The target is a helix-turn-helix domain-containing protein from Nocardia.

Target sequence: MVADVGCGPYSGELEAPTFGNLLRRLRDQRGVSRERLAFNAGVSASYITHLEKGDRGNPTREVVEALSRYLDRLMPLSSSDHRQLIDLAGLDTGEFPEVSELRAAVTTEMRRVLDMHGPNLAAYVDIRGNLLACNDSWDAAFPGATLDGNMLRWFFSSDMAARVLVNWEADVRRTVYWMRGLIGRSGNTDGFLDLLRELGEFPAFRQAWAEGGVEFAPHVWTMHLRNPATGLRRRIVAQAGRLQNAVHPGQVVMVLGLPG

Starting minibinder sequence: SLADDFREVFKFLLNFDEDDFRNFGILLAYSFAMKAKDDDEAQELVDVIKEFYDKGWISEDQYNTLVSKLKEYYQEFKEAS

Predicted starting complex, target first:
Amino acid sequence: MVADVGCGPYSGELEAPTFGNLLRRLRDQRGVSRERLAFNAGVSASYITHLEKGDRGNPTREVVEALSRYLDRLMPLSSSDHRQLIDLAGLDTGEFPEVSELRAAVTTEMRRVLDMHGPNLAAYVDIRGNLLACNDSWDAAFPGATLDGNMLRWFFSSDMAARVLVNWEADVRRTVYWMRGLIGRSGNTDGFLDLLRELGEFPAFRQAWAEGGVEFAPHVWTMHLRNPATGLRRRIVAQAGRLQNAVHPGQVVMVLGLPG
Amino acid sequence: SLADDFREVFKFLLNFDEDDFRNFGILLAYSFAMKAKDDDEAQELVDVIKEFYDKGWISEDQYNTLVSKLKEYYQEFKEAS
């Protein structure tokens, strides 16, 4: 069964984002056949069929660019979709270190950096959403998240998350689309399986996941937060970036939140 | 000092790729401009950015962008007080 509402909670796995699934969706949106797509990309229709099924190795950069060019000509291809095609083609493959290793890699200097950002929100998370470290402002803004240990799980499981996130439903959809994009880029779907199983118990997660959207998180986005103690709303400009020059390149994400 | 803190955090940003450095750099300029007490302290922050440019750690475009943003934010905070 496809990742459906009636897929039982988790007898079947949520459908992971793949290059083939994205390609099919973009092709369907444009009403173009596999044969026409193949012709314009310089490959066989059989090759496109196998790509869409997931039966074939990832395409070369030249093929991805040819596909993207043709799809863009038919209907503008967003920069997000173009980036997804490239990333889902398997260009960045890595194994996930254990969360304990990532937490141990947070140095005193790194913790000071978070503190120096106070009173702004600052944290390190891994690409599975595990909270590695945060400053006092973050802890106050997201009550219970530090105890939970995973921001994604807190986001879906906590009554507090629905009170803190003014636009919770929109944030949920966006987060699931980003998560689908992240899983595809990682090349390691197995590393996400336990998290997906947990999150798939929440109806909102399953619903958003079934929509099939794939996006990559922008470097900068806006959130509207409610102070849990006072009810006062504030607009936060959030930004995330991966730490590249480190023991675990790309595995630690710094997130900052500033008043917008 | 505020400039010493800024230097430490700004140097840490070199551990990110170019796009993330630019985006975090702009947020850092906002955050530290808000903390500057007076024109002298704000100028010390600008001097740190120049130091990184002079060392070749950031590009001319990054330098111009960050200095422009830091001065803009500082002036906004100064006028709001």

Every structure and outcome here is a computational prediction, with no laboratory measurement behind it.

## Variant 1: Asp17

Problem: Would changing the binder's aspartate 17 to glutamine give a design preferred over the start for engaging the target?

Solution: No, the starting design is predicted to bind better and remains the running best. The substitution removes a negative charge from a binder loop. Neither design can be placed reliably on the target, so contacts cannot explain the difference.

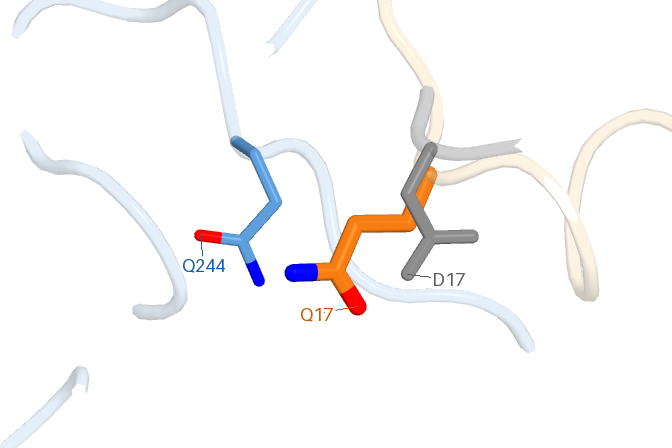
Aspartate 17 to glutamine near target Gln244, with the old binder overlaid on the new pose, the old side chain gray, the new one orange and the target residue blue. The close-ups each come from a single predicted structure, whose polar contacts are dashed; the description keeps to bonds found in a majority of the models.

## Variant 2: Ser31

Problem: What is serine 31 to threonine likely to do to binding?

Solution: It greatly enhances predicted binding, and this variant becomes the running best. The binder now has a credible pose, in which Thr31, on its second helix, hydrogen bonds to target Asn120. Serine also carries a hydroxyl, so threonine's extra methyl group may help by orienting that group or adding a little packing.

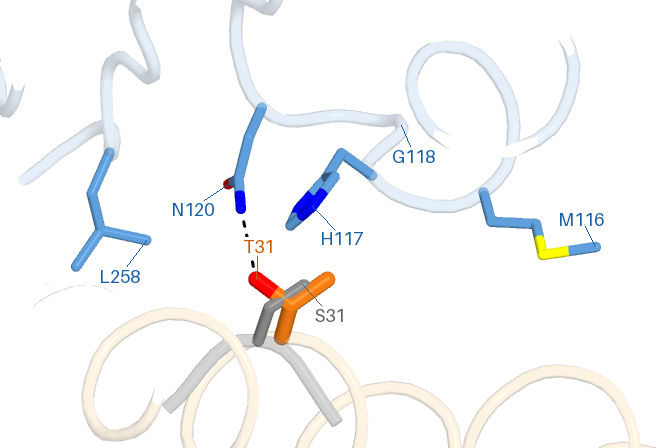
Serine 31 to threonine, with target His117, Gly118 and Asn120.

## Variant 3: Leu27

Problem: With leucine 27 to alanine, does the binder become less sticky toward the target?

Solution: No, it is predicted to become much stickier, and Ala27 joins Thr31 in the running best. On the second helix, leucine lies against target Gln239, Leu256 and Leu258, whereas alanine reaches only Leu258. The backbone of binder Asn23 gains a hydrogen bond to Gln239, while binder Asn15 loses contacts with target Leu243 and Asn245. A smaller side chain plausibly lets the helix settle against the target's strands.

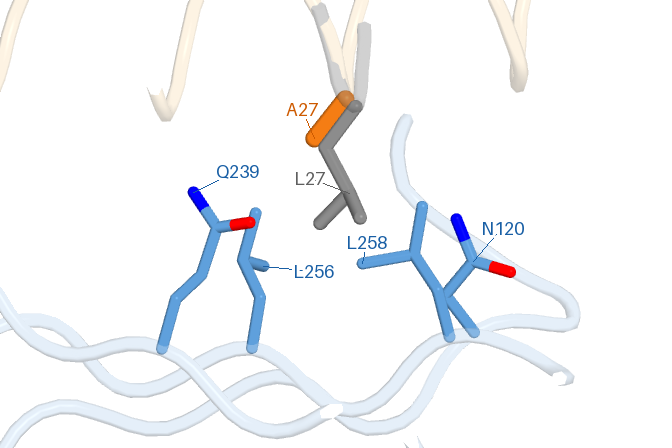
Leucine 27 to alanine, with target Gln239, Leu256 and Leu258.

## Variant 4: Phe24

Problem: How does predicted affinity change with phenylalanine 24 to tryptophan?

Solution: Predicted affinity falls sharply, so the running best is unchanged. Phe24, on the second helix, covers target strand residues Gln239, Ala240, Gly241, Met254 and Leu256. Tryptophan trades Gly241 for target Val255, and binder Asp20 also loses its packing against Gly241. The double ring may be too bulky to sit well here.

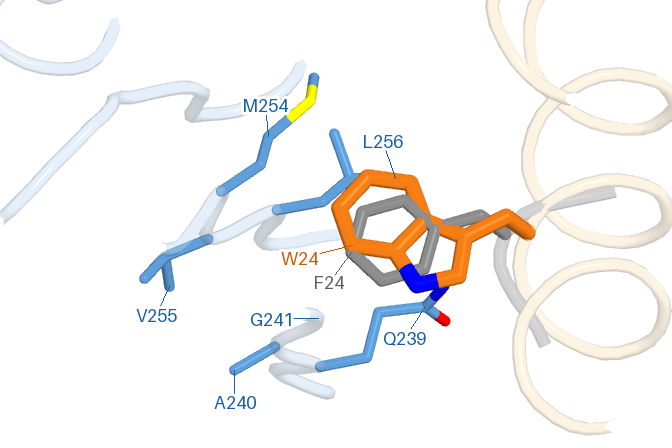
Phenylalanine 24 to tryptophan, with target Gly241, Met254, Val255 and Leu256.

## Variant 5: Phe16

Problem: True or false: phenylalanine 16 to tryptophan would boost the binder's affinity for the target.

Solution: False; computed affinity goes far down, and Phe16 stays. From the binder's loop, either ring contacts target Gly241, Arg242, Leu243 and Met254. Contacts appear elsewhere, including a salt bridge from binder Asp5 to target Arg112, but binder Phe12 leaves target Tyr124 and binder Asn15 loses its backbone hydrogen bond with target Gln244. Accommodating the larger ring may displace these neighbors.

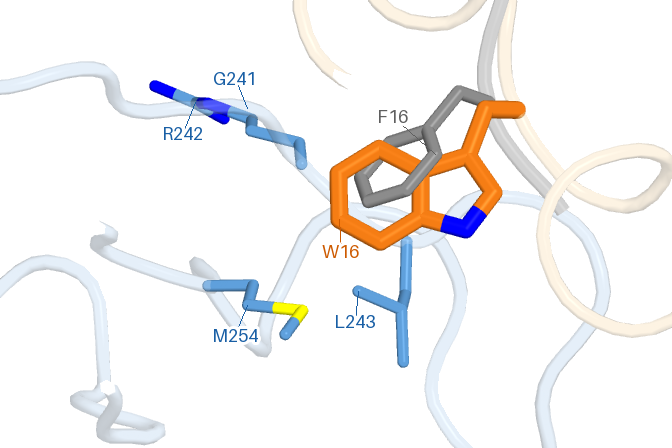
Phenylalanine 16 to tryptophan, with target Gly241, Arg242, Leu243 and Met254.

## Variant 6: Asp5

Problem: Would the aspartate 5 to proline variant be preferred over the running best?

Solution: No; neither is predicted to bind appreciably better, so Asp5 stays. Both residues rest against target Met116, although the variant loses a hydrogen bond from binder Lys35 to the Met116 backbone. Proline usually disrupts helices, but is probably tolerated this near the beginning of the first helix.

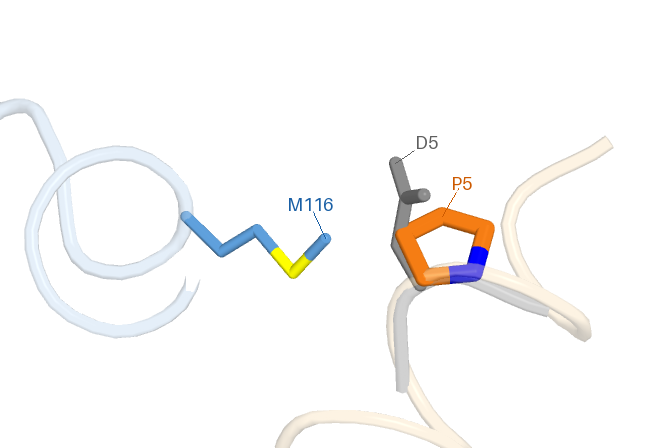
Aspartate 5 to proline, with target Met116.

## Variant 7: Ala27

Problem: What is alanine 27 to threonine likely to do to binding?

Solution: Likely nothing: predicted binding is about the same, and Ala27 stays. Threonine exchanges alanine's contact with target Leu258 for a hydrogen bond to target Gln239. Binder Asn15 regains contacts with target Leu243 and Asn245, while binder Thr31 loses its packing against target His117. Threonine seems small enough to fit, with gains and losses roughly cancelling.

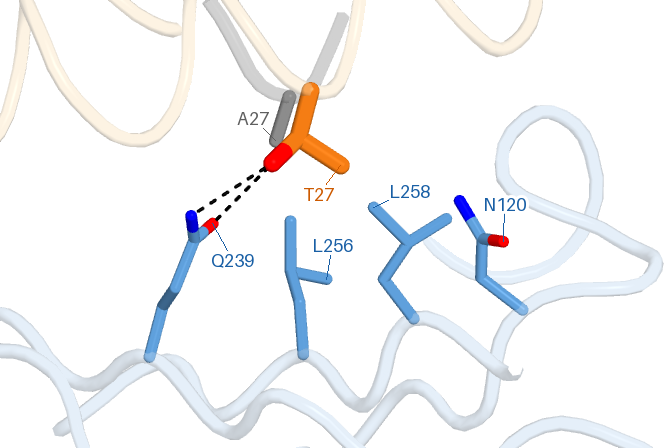
Alanine 27 to threonine, with target Gln239, Leu256 and Leu258.

## Variant 8: Ala27

Problem: Does alanine 27 to methionine make the binder less sticky?

Solution: Yes, it is modelled as less sticky, and the running best keeps alanine. Methionine reaches target Gln239 and Leu256 as well as Leu258, much as leucine does. The pose shifts, and binder Asn23 now touches Gln239 without its backbone hydrogen bond. Despite touching more of the target, a long side chain here probably props the helix out of position.

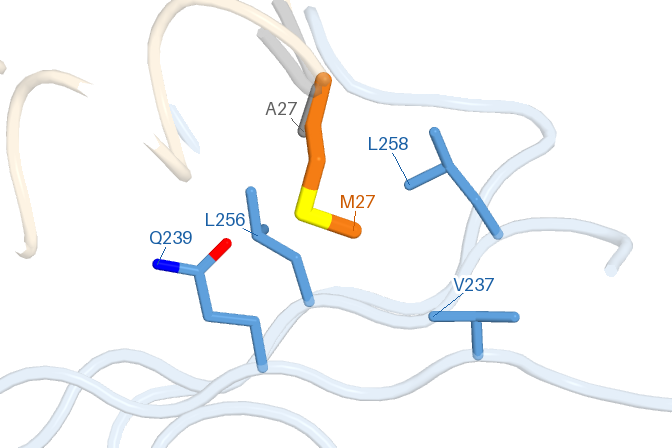
Alanine 27 to methionine, with target Val237, Gln239, Leu256 and Leu258.

## Variant 9: Phe24

Problem: What change in predicted affinity results from phenylalanine 24 to histidine?

Solution: Predicted affinity falls, and the substitution is dropped. Histidine hydrogen bonds to target Gln239 and still meets Ala240 and Leu256, but gives up phenylalanine's contacts with Gly241 and Met254. The new bond apparently cannot make up for poorer coverage of this largely nonpolar patch.

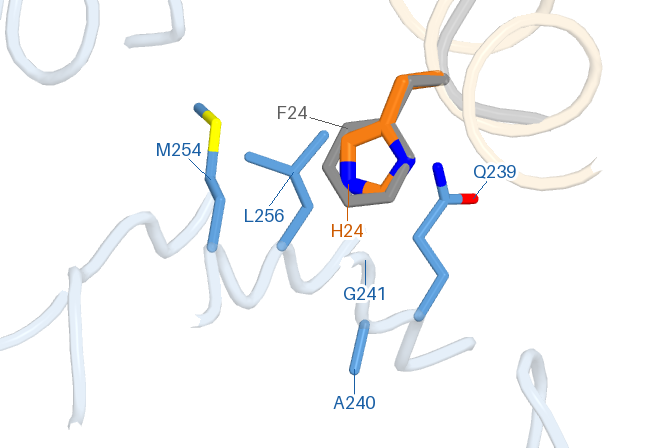
Phenylalanine 24 to histidine, with target Gln239, Ala240, Met254 and Leu256.

## Variant 10: Phe12

Problem: True or false: phenylalanine 12 to tryptophan would raise affinity.

Solution: False; predicted affinity drops steeply, so Phe12 stays. From the first helix, phenylalanine nestles among target Met110, Val113, Tyr124 and Leu243. Tryptophan loses Tyr124 while keeping the others, and binder Tyr30 gains a contact with target Pro259. This hydrophobic pocket appears better shaped for the smaller ring.

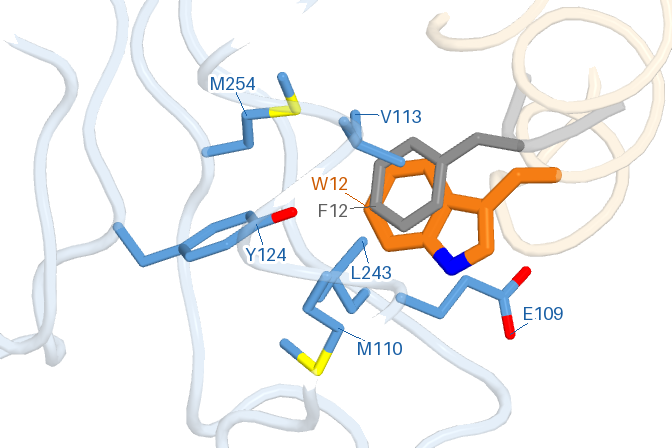
Phenylalanine 12 to tryptophan, with target Met110, Val113, Tyr124 and Leu243.

## Variant 11: Phe16

Problem: Would the phenylalanine 16 to tyrosine variant engage the target better than the running best?

Solution: No, the running best is predicted to bind far better and is retained. Both rings touch target Gly241, Arg242, Leu243 and Met254, so the contacts do not explain the loss. One possibility is that the site fits phenylalanine too closely to accept an added hydroxyl.

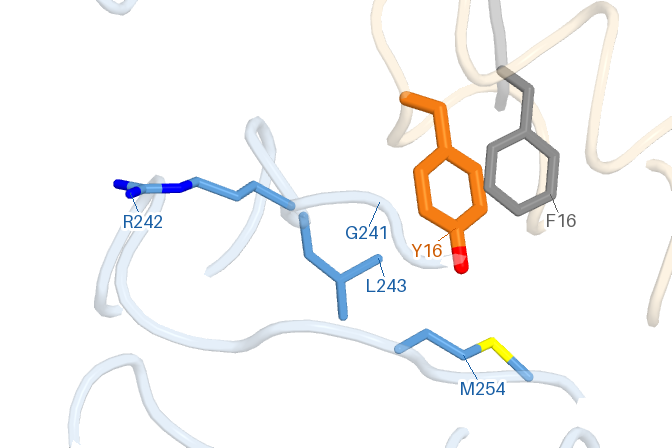
Phenylalanine 16 to tyrosine, with target Gly241, Arg242, Leu243 and Met254.

## Variant 12: Phe24

Problem: What is phenylalanine 24 to asparagine likely to do to binding?

Solution: It is expected to diminish binding greatly and is not carried forward. Asparagine only grazes target Gln239, Gly241, Met254 and Leu256, all of which phenylalanine lies against. A short, polar amide presumably buries too little of this hydrophobic surface.

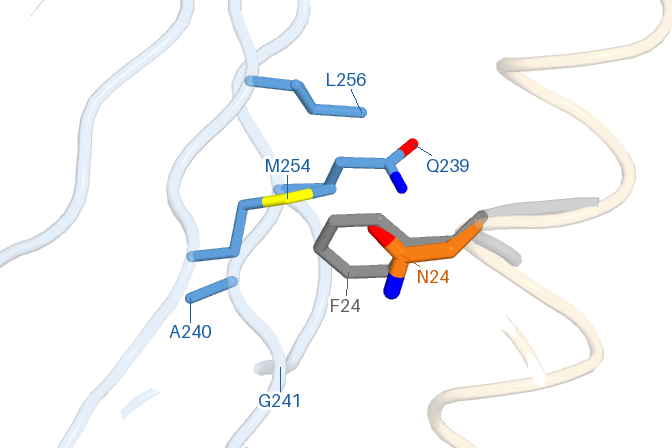
Phenylalanine 24 to asparagine, with target Gln239, Gly241, Met254 and Leu256.

## Variant 13: Asp20 and Phe24

Problem: With aspartate 20 to tyrosine and phenylalanine 24 to valine together, does the binder become less sticky?

Solution: Yes, it is predicted to be far less sticky, and neither substitution is kept. On the second helix, Asp20 touches target Gly241 and hydrogen bonds to target His219. Tyrosine loses that bond, lying against target Ala240, Gly241 and Met254 and bonding to the Met254 backbone. Of phenylalanine's target contacts, Val24 keeps only Leu256.

The pose shifts, and although some contacts form elsewhere, binder Asn23 loses its bond to target Gln239 and binder Tyr30 leaves target Leu258. Valine may be too short or tyrosine too intrusive, but their effects cannot be separated.

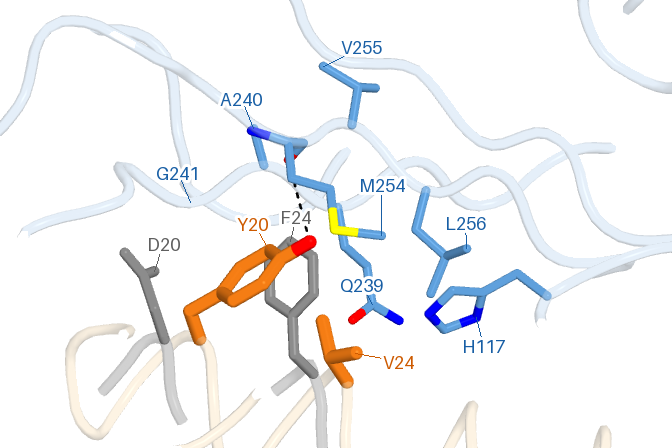
Aspartate 20 to tyrosine and phenylalanine 24 to valine, with target Ala240, Gly241, Met254 and Leu256.

## Variant 14: Phe24 and Leu28

Problem: How does predicted affinity respond to phenylalanine 24 to leucine combined with leucine 28 to serine?

Solution: Predicted affinity rises, and both substitutions enter the running best. Leu24 loses target Gly241 but still covers Gln239, Ala240, Met254 and Leu256. One helical turn along, Leu28 scarcely reaches target His117, whereas Ser28 sits against it and forms a hydrogen bond.

Binder Glu8, Asn15 and Ala27 gain contacts with target Met116, Asn245 and Gln239, respectively, while binder Asn23 loses its backbone bond to Gln239. Leucine plausibly preserves hydrophobic coverage while serine gives the histidine a polar partner, but neither can be credited alone.

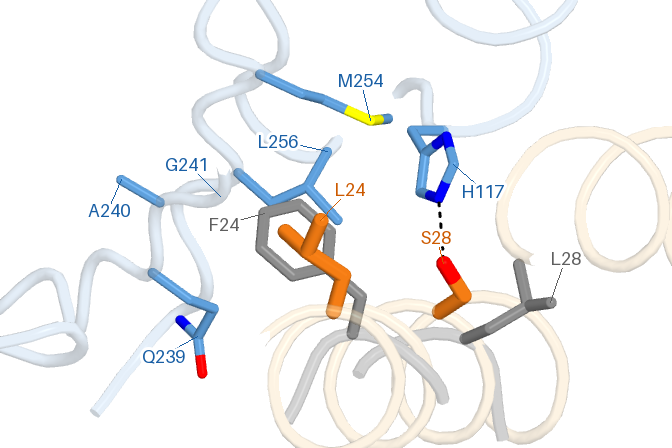
Phenylalanine 24 to leucine and leucine 28 to serine, with target His117, Gln239, Met254 and Leu256.

## Variant 15: Ala27

Problem: True or false: alanine 27 to serine would boost affinity.

Solution: False; predicted affinity stays about level, and Ala27 remains. In the running best, alanine now touches target Gln239, Leu256 and Leu258. Serine keeps both leucine contacts and hydrogen bonds to Gln239. As with threonine, the bond brings no clear benefit, suggesting that small size matters more here than polarity.

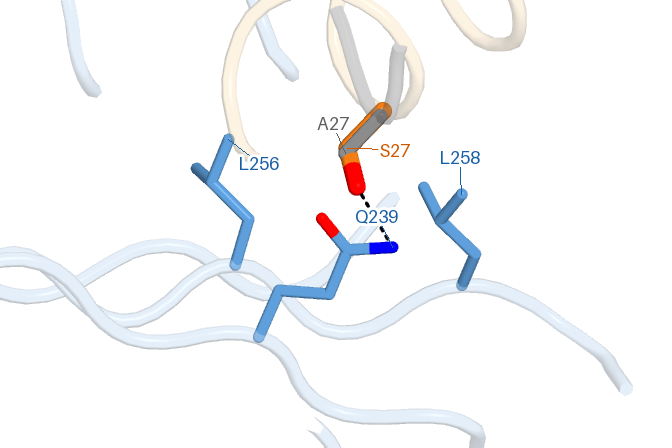
Alanine 27 to serine, with target Gln239, Leu256 and Leu258.

## Variant 16: Asn15

Problem: Would the asparagine 15 to alanine variant be preferred over the running best?

Solution: No; the two are predicted to bind about equally, so Asn15 stays. At the end of the first helix, alanine loses asparagine's side-chain hydrogen bond and packing with target Asn245. The backbone-to-backbone bonds with target Gln244 and Asn245 survive, and these are probably what this position mainly contributes.

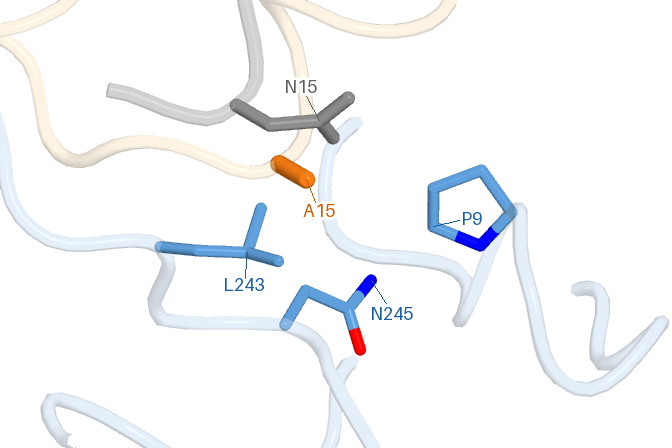
Asparagine 15 to alanine, with target Pro9, Leu243 and Asn245.

## The overall best design

Variant 14 is the best overall, with a confidently modelled interface and far better predicted binding than the start. It carries serine 31 to threonine, leucine 27 to alanine, phenylalanine 24 to leucine and leucine 28 to serine.

Final sequence: SLADDFREVFKFLLNFDEDDFRNLGIASAYTFAMKAKDDDEAQELVDVIKEFYDKGWISEDQYNTLVSKLKEYYQEFKEAS

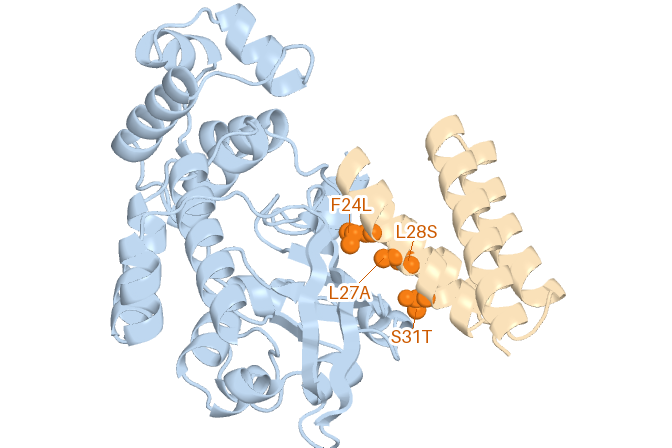
The final complex, with the target pale blue, the binder pale orange and the side chains that differ from the start as orange spheres.

## What this target wants

The predictions favor a closely fitted hydrophobic center built from binder positions 12, 16 and 24. Phe12 sits among target Met110, Val113, Tyr124, Leu243 and Met254, while Phe16 lies along target Gly241 to Leu243. Position 24 suits leucine or phenylalanine, either of which covers target Met254 and Leu256.

Farther along the second helix, they favor small side chains. Alanine, serine or threonine serves at position 27, facing the target's strands. Threonine at 31 bonds to target Asn120, and serine at 28, tested only alongside Leu24, bonds to target His117. Around this center, binder Asp20 bonds to target His219 and binder Glu8 pairs with target Arg112, though neither is tested alone. Positions 5 and 15 tolerate the substitutions tried.

The predictions argue against tryptophan at 12, 16 or 24, tyrosine at 16, polar histidine or asparagine at 24, and long side chains at 27. Extra bulk or an added hydrogen bond is not expected to help when it spoils the fit of the hydrophobic center.